# Antibody Fv substitutions against a bacterial DUF1858 domain-containing protein

The starting design is an antibody Fv modelled against a bacterial DUF1858 domain-containing protein, resting on two helices and their adjoining loops.

Target sequence: MKLPITGDTLIEDVVRAYPKSVSVFLEFGIRAIVCGDVIWGTIKDEAERVGADLEKLLEALNKLTEERQIPTI

Starting design: VH: EVKLVESGEGLVKPGGSLKLSCAASGFTFSKSFMSWVRQTPEKRLDWVAYILLNDIIKYYADTVKGRFTISRDNARNTLYLQMSSLKSEDTAMYYCTRMDVSGDDWALDVWGTGTTVTVSS VL: DIVMTQSQKFMSTSVGDRVSVTCKASQNIRSYLAWYQQKSGQSPKVVIYSASNRYSGVPDRFTGSGSGTDFTLTISNVQSEDLAEYFCHQDYGPSWTFGGGTKLEIK

The predicted pose of the binder on its target:
């Protein structure tokens, strides 16, 4: 998955790479998983659907990538 | 026991103001979306506003934008609706409602008993 | 705003019958639809969430169906306690809107 996370990034790619992103999406009113399935579409499209602030959402999501880049063995 | 109790009913003149409160108990308030829904004398349900997990992200029906403010105090388990510039069309029973977002069953699953707002000259 | 239309305002039926309440959205809302029951003098109660899932404690004679724009609440083997008004509600967003309601009368 390319970094940084942008409005064109697929929600499923973010959730798969960073499972804690589900909670970040929820804080912005986005239901990333519906009936057991990760929703299809870009972050921009879902933010527009629910009326969320895309820039603040992307800022919060990209903070997860900074935390998750610490190497593990 | 999950419970929502509204208060602040009143009779006000057009242009007046009123603040409604909703006391929540029996669940983790800060983990739920909260909403105000009103029922008109004609028995129609009108969604008024909802607020996400904290006092930051809020959405309003077009008919109340700029006149009503939804807010929450997670430390006190209380939801509020500040109403101003009231119109006769705002006359309704106002319900406090919860959407529990911890699972897959997102719906307005808890409703209070309602509080009456009457706007008349 | 997404307009939710319940074309039938009143419906009359008999105990033991099957009745269907319809709801149409002005745009595709996927399955972001719930059905609420309101009995006289009471607050609304959720019956169906996500278009087709019964809420906990709801009798299996209540079924929800549809997706996209056209939704149906079906009550089979109607009972006298099903006398109520039924509302559809979308939470697709960003606004949340209700249908106008369908009042079910039992004879």
């Amino acid at each position: 998955m390319k970094l940084p996370i942008t409005g064109d990034t697929l929600i499923e790619d973010v959730v798969r790479a960073y499972p804690k992103s589900v909670s970040v999406f929820l804080e912005f009113g986005i239901r990333a998983i519906v009936c057991g399935d990760v929703i299809w579409g870009t972050i921009k499209d879902e933010a527009e659907r629910v009326g969320a602030d895309l820039e603040k959402l992307l800022e919060a999501l990209n903070k997860l990538t900074e935390e998750r880049q610490i190497p593990t063995i | 026991e999950v419970k929502l109790v509204e208060s602040g009913e009143g009779l006000v003149k057009p242009g007046g103001s009123l603040k409604l409160s909703c006391a929540a108990s029996g669940f983790t308030f800060s983990k739920s979306f909260m909403s105000w829904v009103r029922q008109t004398p004609e028995k129609r349900l009108d969604w008024v506003a909802y607020i996400l997990l904290n006092d930051i992200i809020k959405y309003y029906a077009d008919t109340v934008k700029g006149r009503f403010t939804i807010s929450r105090d997670n430390a006190r388990n209380t939801l509020y609706l500040q109403m101003s510039s009231l119109k006769s069309e705002d006359t309704a029973m106002y319900y406090c409602t919860r959407m529990d977002v911890s699972g897959d069953d997102w719906a307005l699953d808890v409703w209070g008993t309602g509080t009456t707002v009457t706007v008349s000259s | 705003d997404i307009v939710m239309t319940q074309s039938q305002k009143f419906m009359s039926t008999s105990v033991g019958d099957r009745v269907s309440v319809t709801c149409k959205a002005s745009q595709n809302i996927r399955s972001y639809l719930a059905w609420y029951q309101q009995k006289s003098g009471q607050s609304p109660k959720v019956v169906i969430y996500s278009a087709s899932n019964r809420y906990s404690g709801v009798p299996d004679r209540f079924t929800g169906s549809g997706s996209g724009t056209d939704f149906t609440l079906t009550i089979s083997n109607v009972q006298s306690e099903d006398l109520a008004e039924y509302f559809c509600h979308q939470d697709y967003g960003p606004s949340w809107t209700f249908g106008g309601g369908t009042k079910l009368e039992i004879k």

Binder residues carry the prefix H: (heavy) or L: (light), and unprefixed residues are the target's. Numbering is sequential along each chain.

H:F33, H:L53, H:V101 and H:W106 gather around L26, while H:L52 and H:I57 cover F28 and H:Y59 reaches G51. L:Y32 and L:Y92 lie against R49, and salt bridges join L:D91 to R31 and L:R30 to E46.

All structures and effects come from computational prediction, and binding has not been measured. Each round modifies the baseline, the best design so far, initially the starting design.

## Round 1: L:R30H/L:P94D

L:R30H/L:P94D has a strongly negative predicted effect. The original L:R30 pairs with E46, despite the like charge of nearby R49, and L:P94 grazes R49, V50 and G51. The variant cannot be placed reliably. Losing the salt bridge or setting a carboxylate beside V50 could each be responsible.

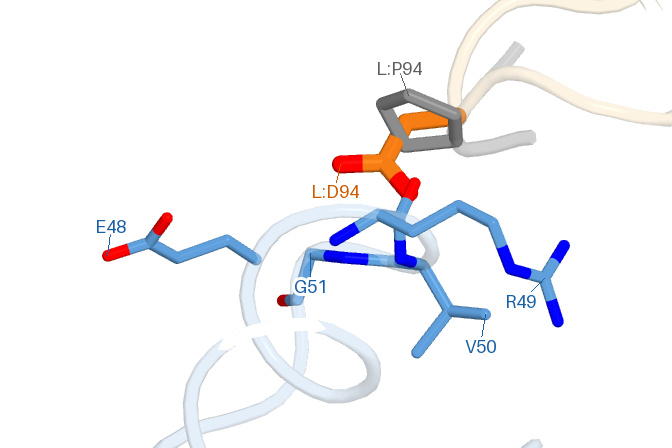
L:P94D laid onto the earlier pose near E48, R49, V50 and G51, with the old side chain gray, the new one orange and target residues blue. Throughout, dashed lines are the polar contacts of just the one model drawn; the discussion ignores those that don't recur across predictions.

## Round 2: H:F33M

For H:F33M, the predicted effect is strongly negative. Phenylalanine lies against L26 and G29, whereas methionine leaves the binding mode uncertain. A flexible hydrophobic chain may be a poor replacement for a flat ring over glycine.

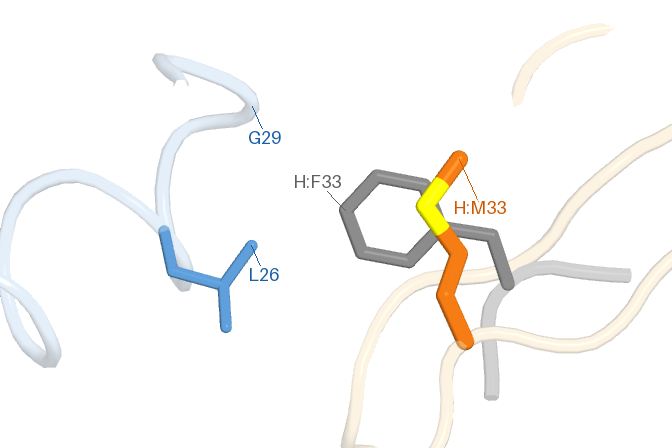
H:F33M beside L26 and G29.

## Round 3: H:Y59I

H:Y59I is also sharply negative in the prediction. Tyrosine contacts G51 and hydrogen-bonds to its backbone. The shorter isoleucine has no side-chain donor, which may explain why no dependable pose emerges.

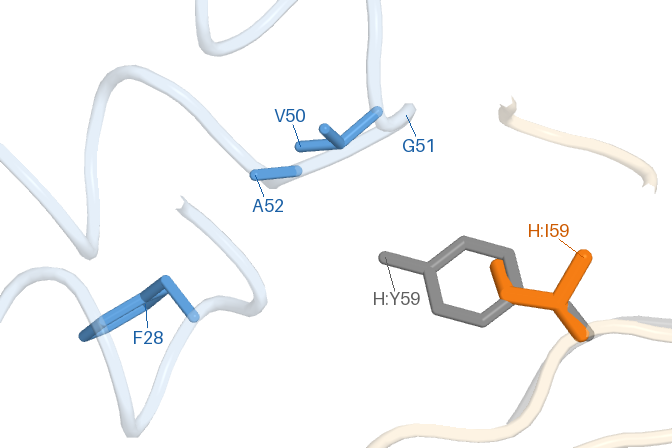
H:Y59I near F28, V50, G51 and A52.

## Round 4: H:I57V/L:S50H

The predicted effect of H:I57V/L:S50H is neutral, and neither substitution is kept. The smaller H:V57 gives up packing against F28 and only brushes E27. L:H50 reaches V34, where serine merely skimmed R31. The loss and gain may cancel, or both may be minor.

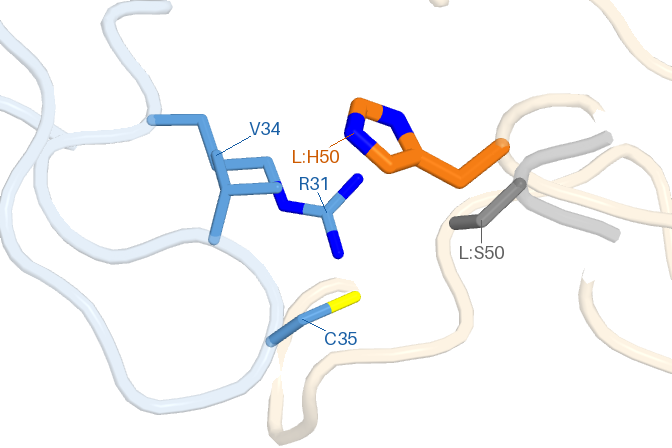
L:S50H near R31, V34 and C35.

## Round 5: H:L53A

With H:L53A, the predicted effect is large and negative. Leucine meets L26 in a hydrophobic contact that a methyl group probably cannot maintain, and the complex is no longer modelled with confidence.

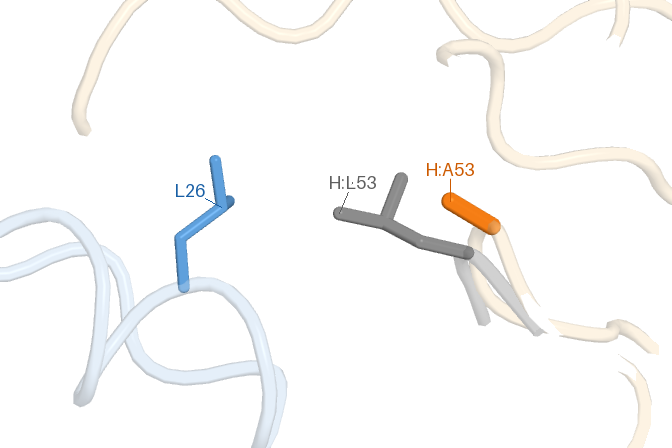
H:L53A laid onto the earlier pose beside L26.

## Round 6: H:F33V/L:G93Q

H:F33V/L:G93Q has a strongly negative predicted effect and no reliable pose. Valine removes the ring covering L26 and G29, while glutamine adds bulk where glycine just reaches R49. Round 2 makes the missing ring a plausible cause, but glutamine may contribute.

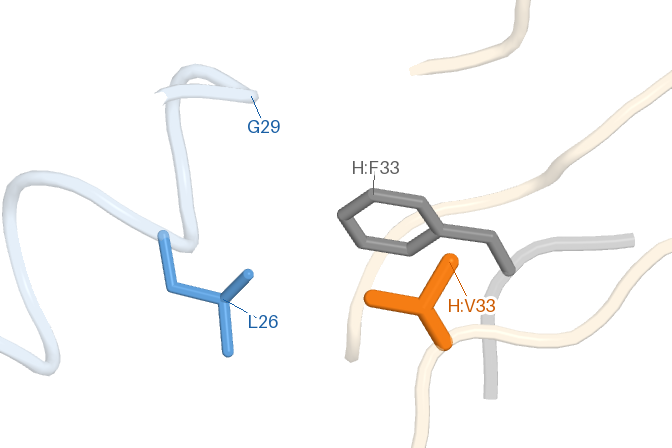
H:F33V beside L26 and G29.

## Round 7: H:L52R/H:V101S

The prediction for H:L52R/H:V101S is heavily negative. Hydrophobic contacts from H:L52 to F28 and from H:V101 to L26 give way to an uncertain placement. A charge and a small hydroxyl side chain probably suit this nonpolar patch poorly, although their effects cannot be separated.

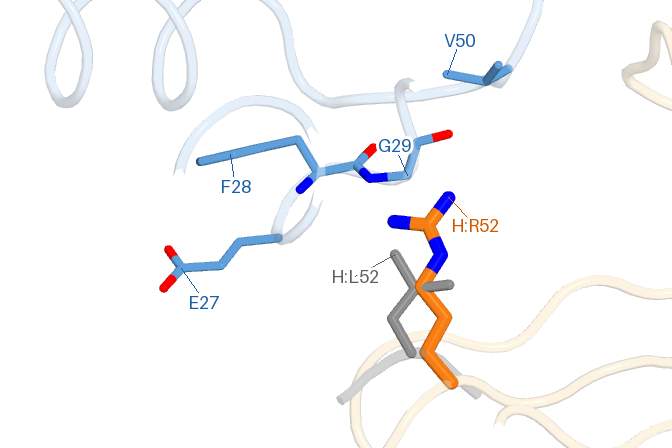
H:L52R near E27, F28, G29 and V50.

## Round 8: L:Y92F/L:P94L

L:Y92F/L:P94L gives a negative predicted effect. L:Y92 lies against R49 and bonds to it through its own backbone, while L:P94 lightly touches R49 through G51. Phenylalanine could in principle keep both tyrosine interactions, but the variant's pose is too uncertain to show why it suffers.

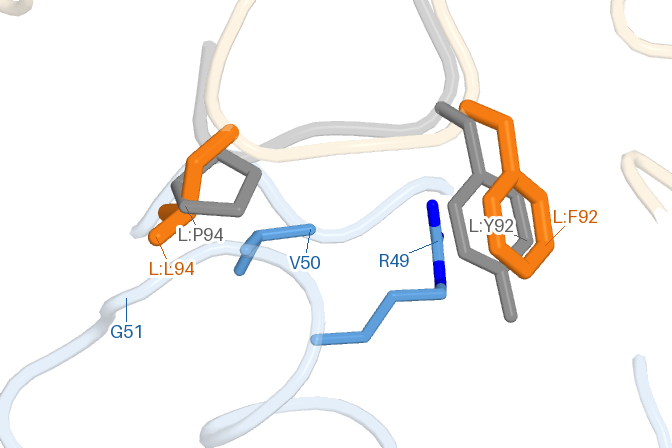
L:Y92F and L:P94L near R49, V50 and G51.

## Round 9: H:Y59K

H:Y59K has a strongly positive predicted effect and becomes the baseline. Like tyrosine, lysine contacts G51 and hydrogen-bonds to its backbone. Together with the isoleucine result, this suggests a need for a long hydrogen-bond donor. The unchanged contacts do not explain why lysine does so much better.

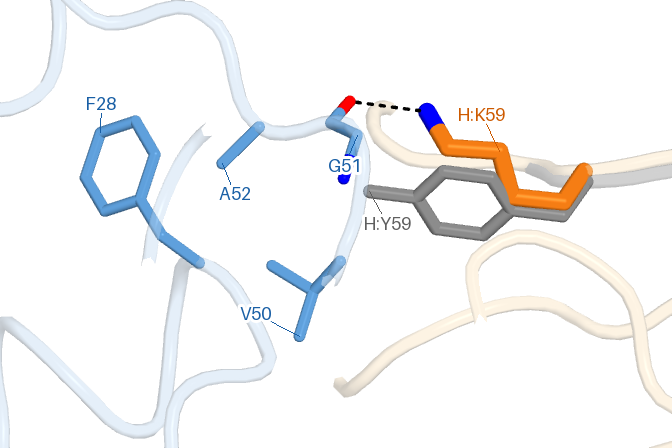
H:Y59K near F28, V50, G51 and A52.

## Round 10: H:W106P

The predicted effect of H:W106P is negative. Tryptophan spans L26 and R31, but proline retains only R31. H:L52 gains G29 and H:V101 gains R31, while H:D104 trades its bonds to R31 and C35 for one to the G36 backbone. Reduced coverage of L26 and this rearrangement may account for the decline.

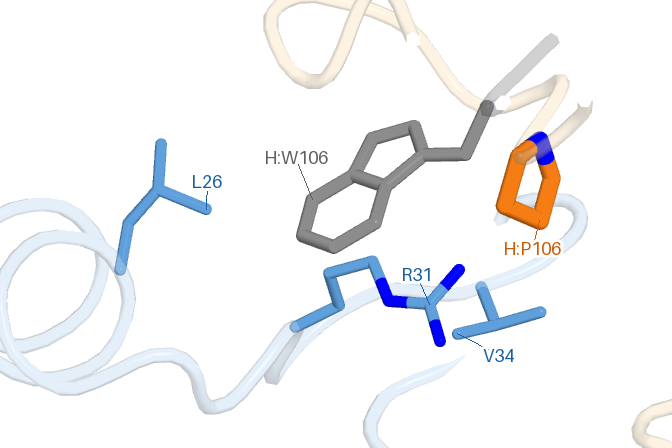
H:W106P near L26, R31 and V34.

## Round 11: H:F33W/H:M99E

H:F33W/H:M99E is strongly negative in the model. Tryptophan keeps L26 and G29 and adds R31. H:E99 forms a salt bridge with R31 where methionine had no stable contact, and L:D91, unpaired in this baseline, forms one too. H:D104 again loses its bonds to R31 and C35 and gains G36. Acidic groups may be competing for the arginine, but neither substitution is isolated.

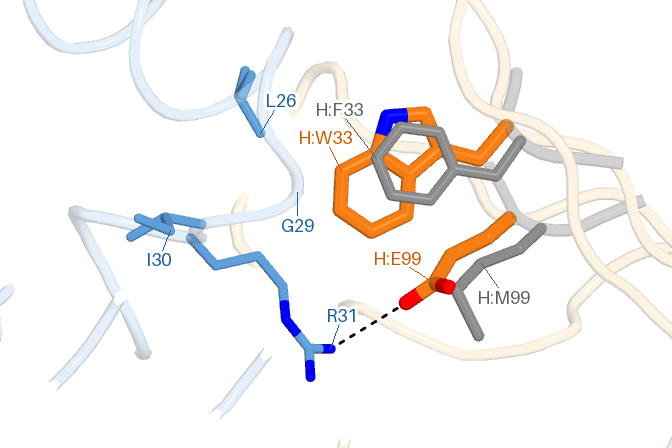
H:F33W and H:M99E near L26, G29, I30 and R31.

## Round 12: H:F33W/L:G93T

For H:F33W/L:G93T, the predicted effect is negative. Tryptophan covers L26 and G29 as phenylalanine does, and threonine, like glycine, only grazes R49. The extra bulk brings no new partner, and the salt bridge from H:D104 to R31 disappears, a possible source of the decline.

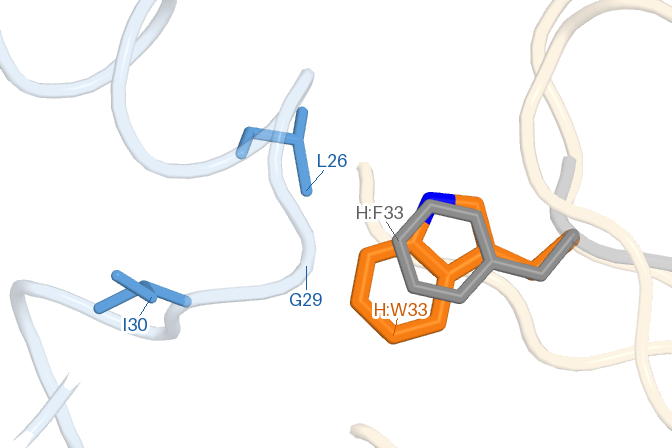
H:F33W near L26, G29 and I30.

## Round 13: H:F33W/H:W106P

H:F33W/H:W106P has a positive predicted effect, and both substitutions join H:K59 in the baseline. H:W33 retains L26 and G29, adds R31 and hydrogen-bonds to the L26 backbone, as its indole NH allows. H:P106 leaves L26 and lies against R31 and V34. H:L52 gains G29, H:L53 gains E27 and H:M99 gains R31, while H:D104 releases R31 and H:K59 loses its packing against G51.

Proline alone is unfavorable, as are the earlier pairings of H:W33, so the two appear interdependent. Removing one tryptophan may let the other settle against L26.

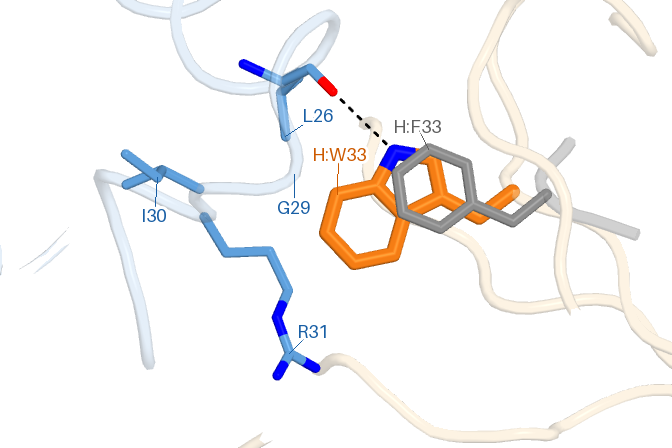
H:F33W near L26, G29, I30 and R31.

## Round 14: H:N54S

H:N54S makes essentially no predicted difference and is not retained. Neither polar side chain has a stable target contact, consistent with a position outside the interface.

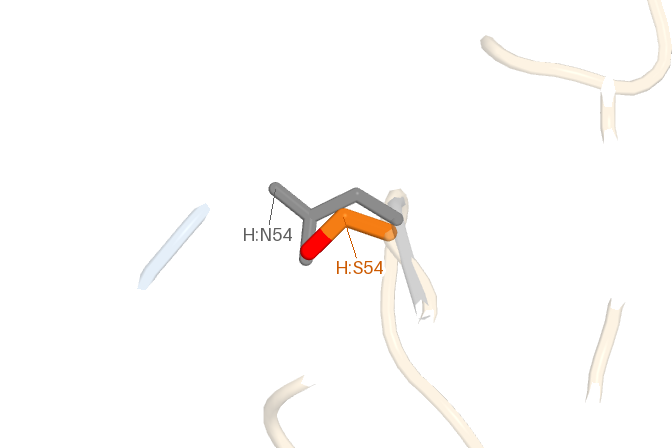
H:N54S, with no target residue close enough to be drawn.

## Round 15: H:K59Y/H:M99E

The predicted effect of H:K59Y/H:M99E is negative. Tyrosine preserves the bond to the G51 backbone, and glutamate adds a salt bridge to methionine's packing against R31. The backbones of H:D100 and H:G103 also engage R31, but H:V101 and L:D91 lose it. The new bridge thus replaces existing interactions, and reversing the favorable substitution of round 9 may also be costly.

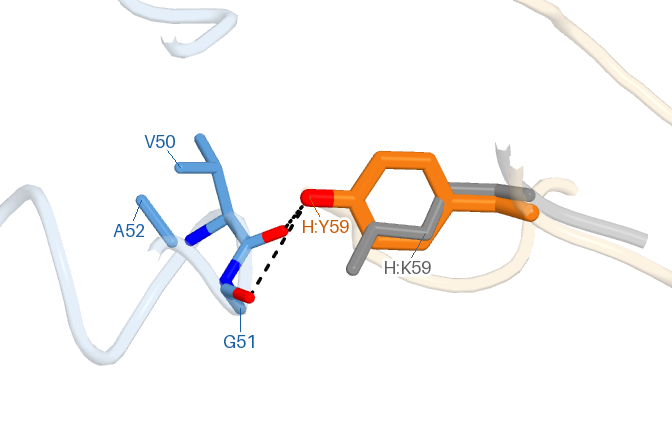
H:K59Y near V50, G51 and A52.

## Round 16: H:D105E/L:G93T

H:D105E/L:G93T is neutral in predicted effect, so the baseline stands. Neither acid at H:105 engages the target steadily. Where glycine only brushes R49, threonine packs against it and bonds to its backbone, and H:K59 regains packing on G51. H:D104 meanwhile loses packing against I33 and V34 and its backbone bond with C35, possibly offsetting these gains.

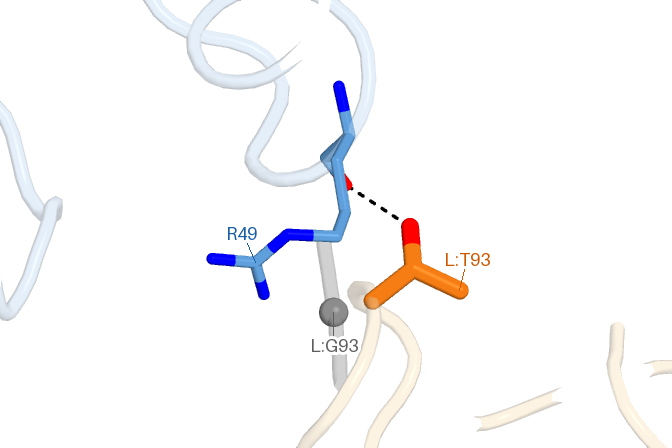
L:G93T beside R49.

## Round 17: L:P94I

With L:P94I, the predicted effect is negligible, and proline is retained. Isoleucine extends the contact with V50 to G51, while H:D104 loses I33. This position appears to tolerate another nonpolar side chain without benefiting.

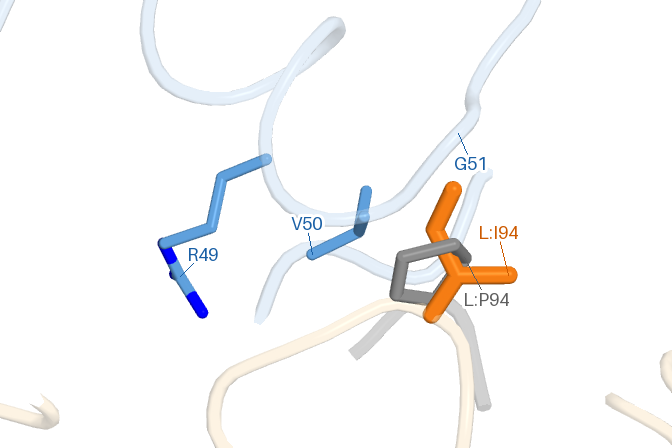
L:P94I near R49, V50 and G51.

## The final design

The best design is that of round 13, carrying H:F33W/H:Y59K/H:W106P. It is predicted to be far better than the start, although confidence in its interface is moderate.

Final design: VH: EVKLVESGEGLVKPGGSLKLSCAASGFTFSKSWMSWVRQTPEKRLDWVAYILLNDIIKKYADTVKGRFTISRDNARNTLYLQMSSLKSEDTAMYYCTRMDVSGDDPALDVWGTGTTVTVSS VL: DIVMTQSQKFMSTSVGDRVSVTCKASQNIRSYLAWYQQKSGQSPKVVIYSASNRYSGVPDRFTGSGSGTDFTLTISNVQSEDLAEYFCHQDYGPSWTFGGGTKLEIK

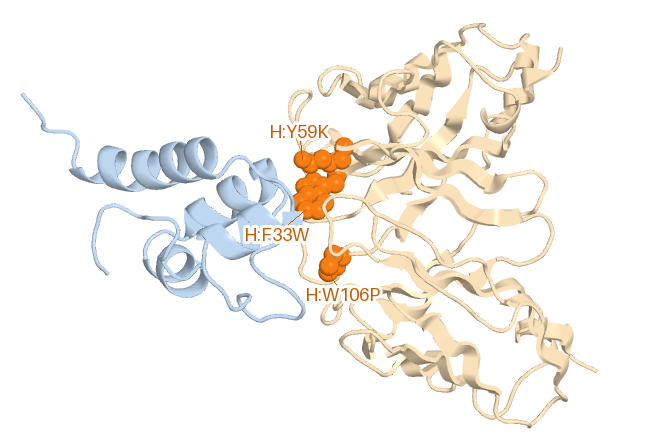
The whole final complex, with the target pale blue, the binder pale orange and side chains that differ from the start as orange spheres.

## What the predictions favor on this target

Over L26, F28 and G29, the predictions favor hydrophobic coverage: an aromatic ring at H:33, leucine at H:53 and, on paired evidence only, nonpolar residues at H:52 and H:101. Tryptophan at H:33 is favorable only alongside proline at H:106. At the G51 backbone they favor a long donor from H:59, with lysine ahead of tyrosine.

In the best model, R31 is surrounded by H:W33, H:M99, H:V101, H:P106 and L:Y32, with L:D91 as its charged partner. H:D104 follows the loop from I33 to G36. L:Y32 and L:Y92 hold R49, and L:R30 pairs with E46, though these residues are not tested individually.

The predictions disfavor losing the ring at H:33, shortening H:53, removing the donor at H:59 and making the hydrophobic patch polar. Both variants with glutamate at H:99 fare worse despite its salt bridge, so a new contact is best judged together with those it displaces.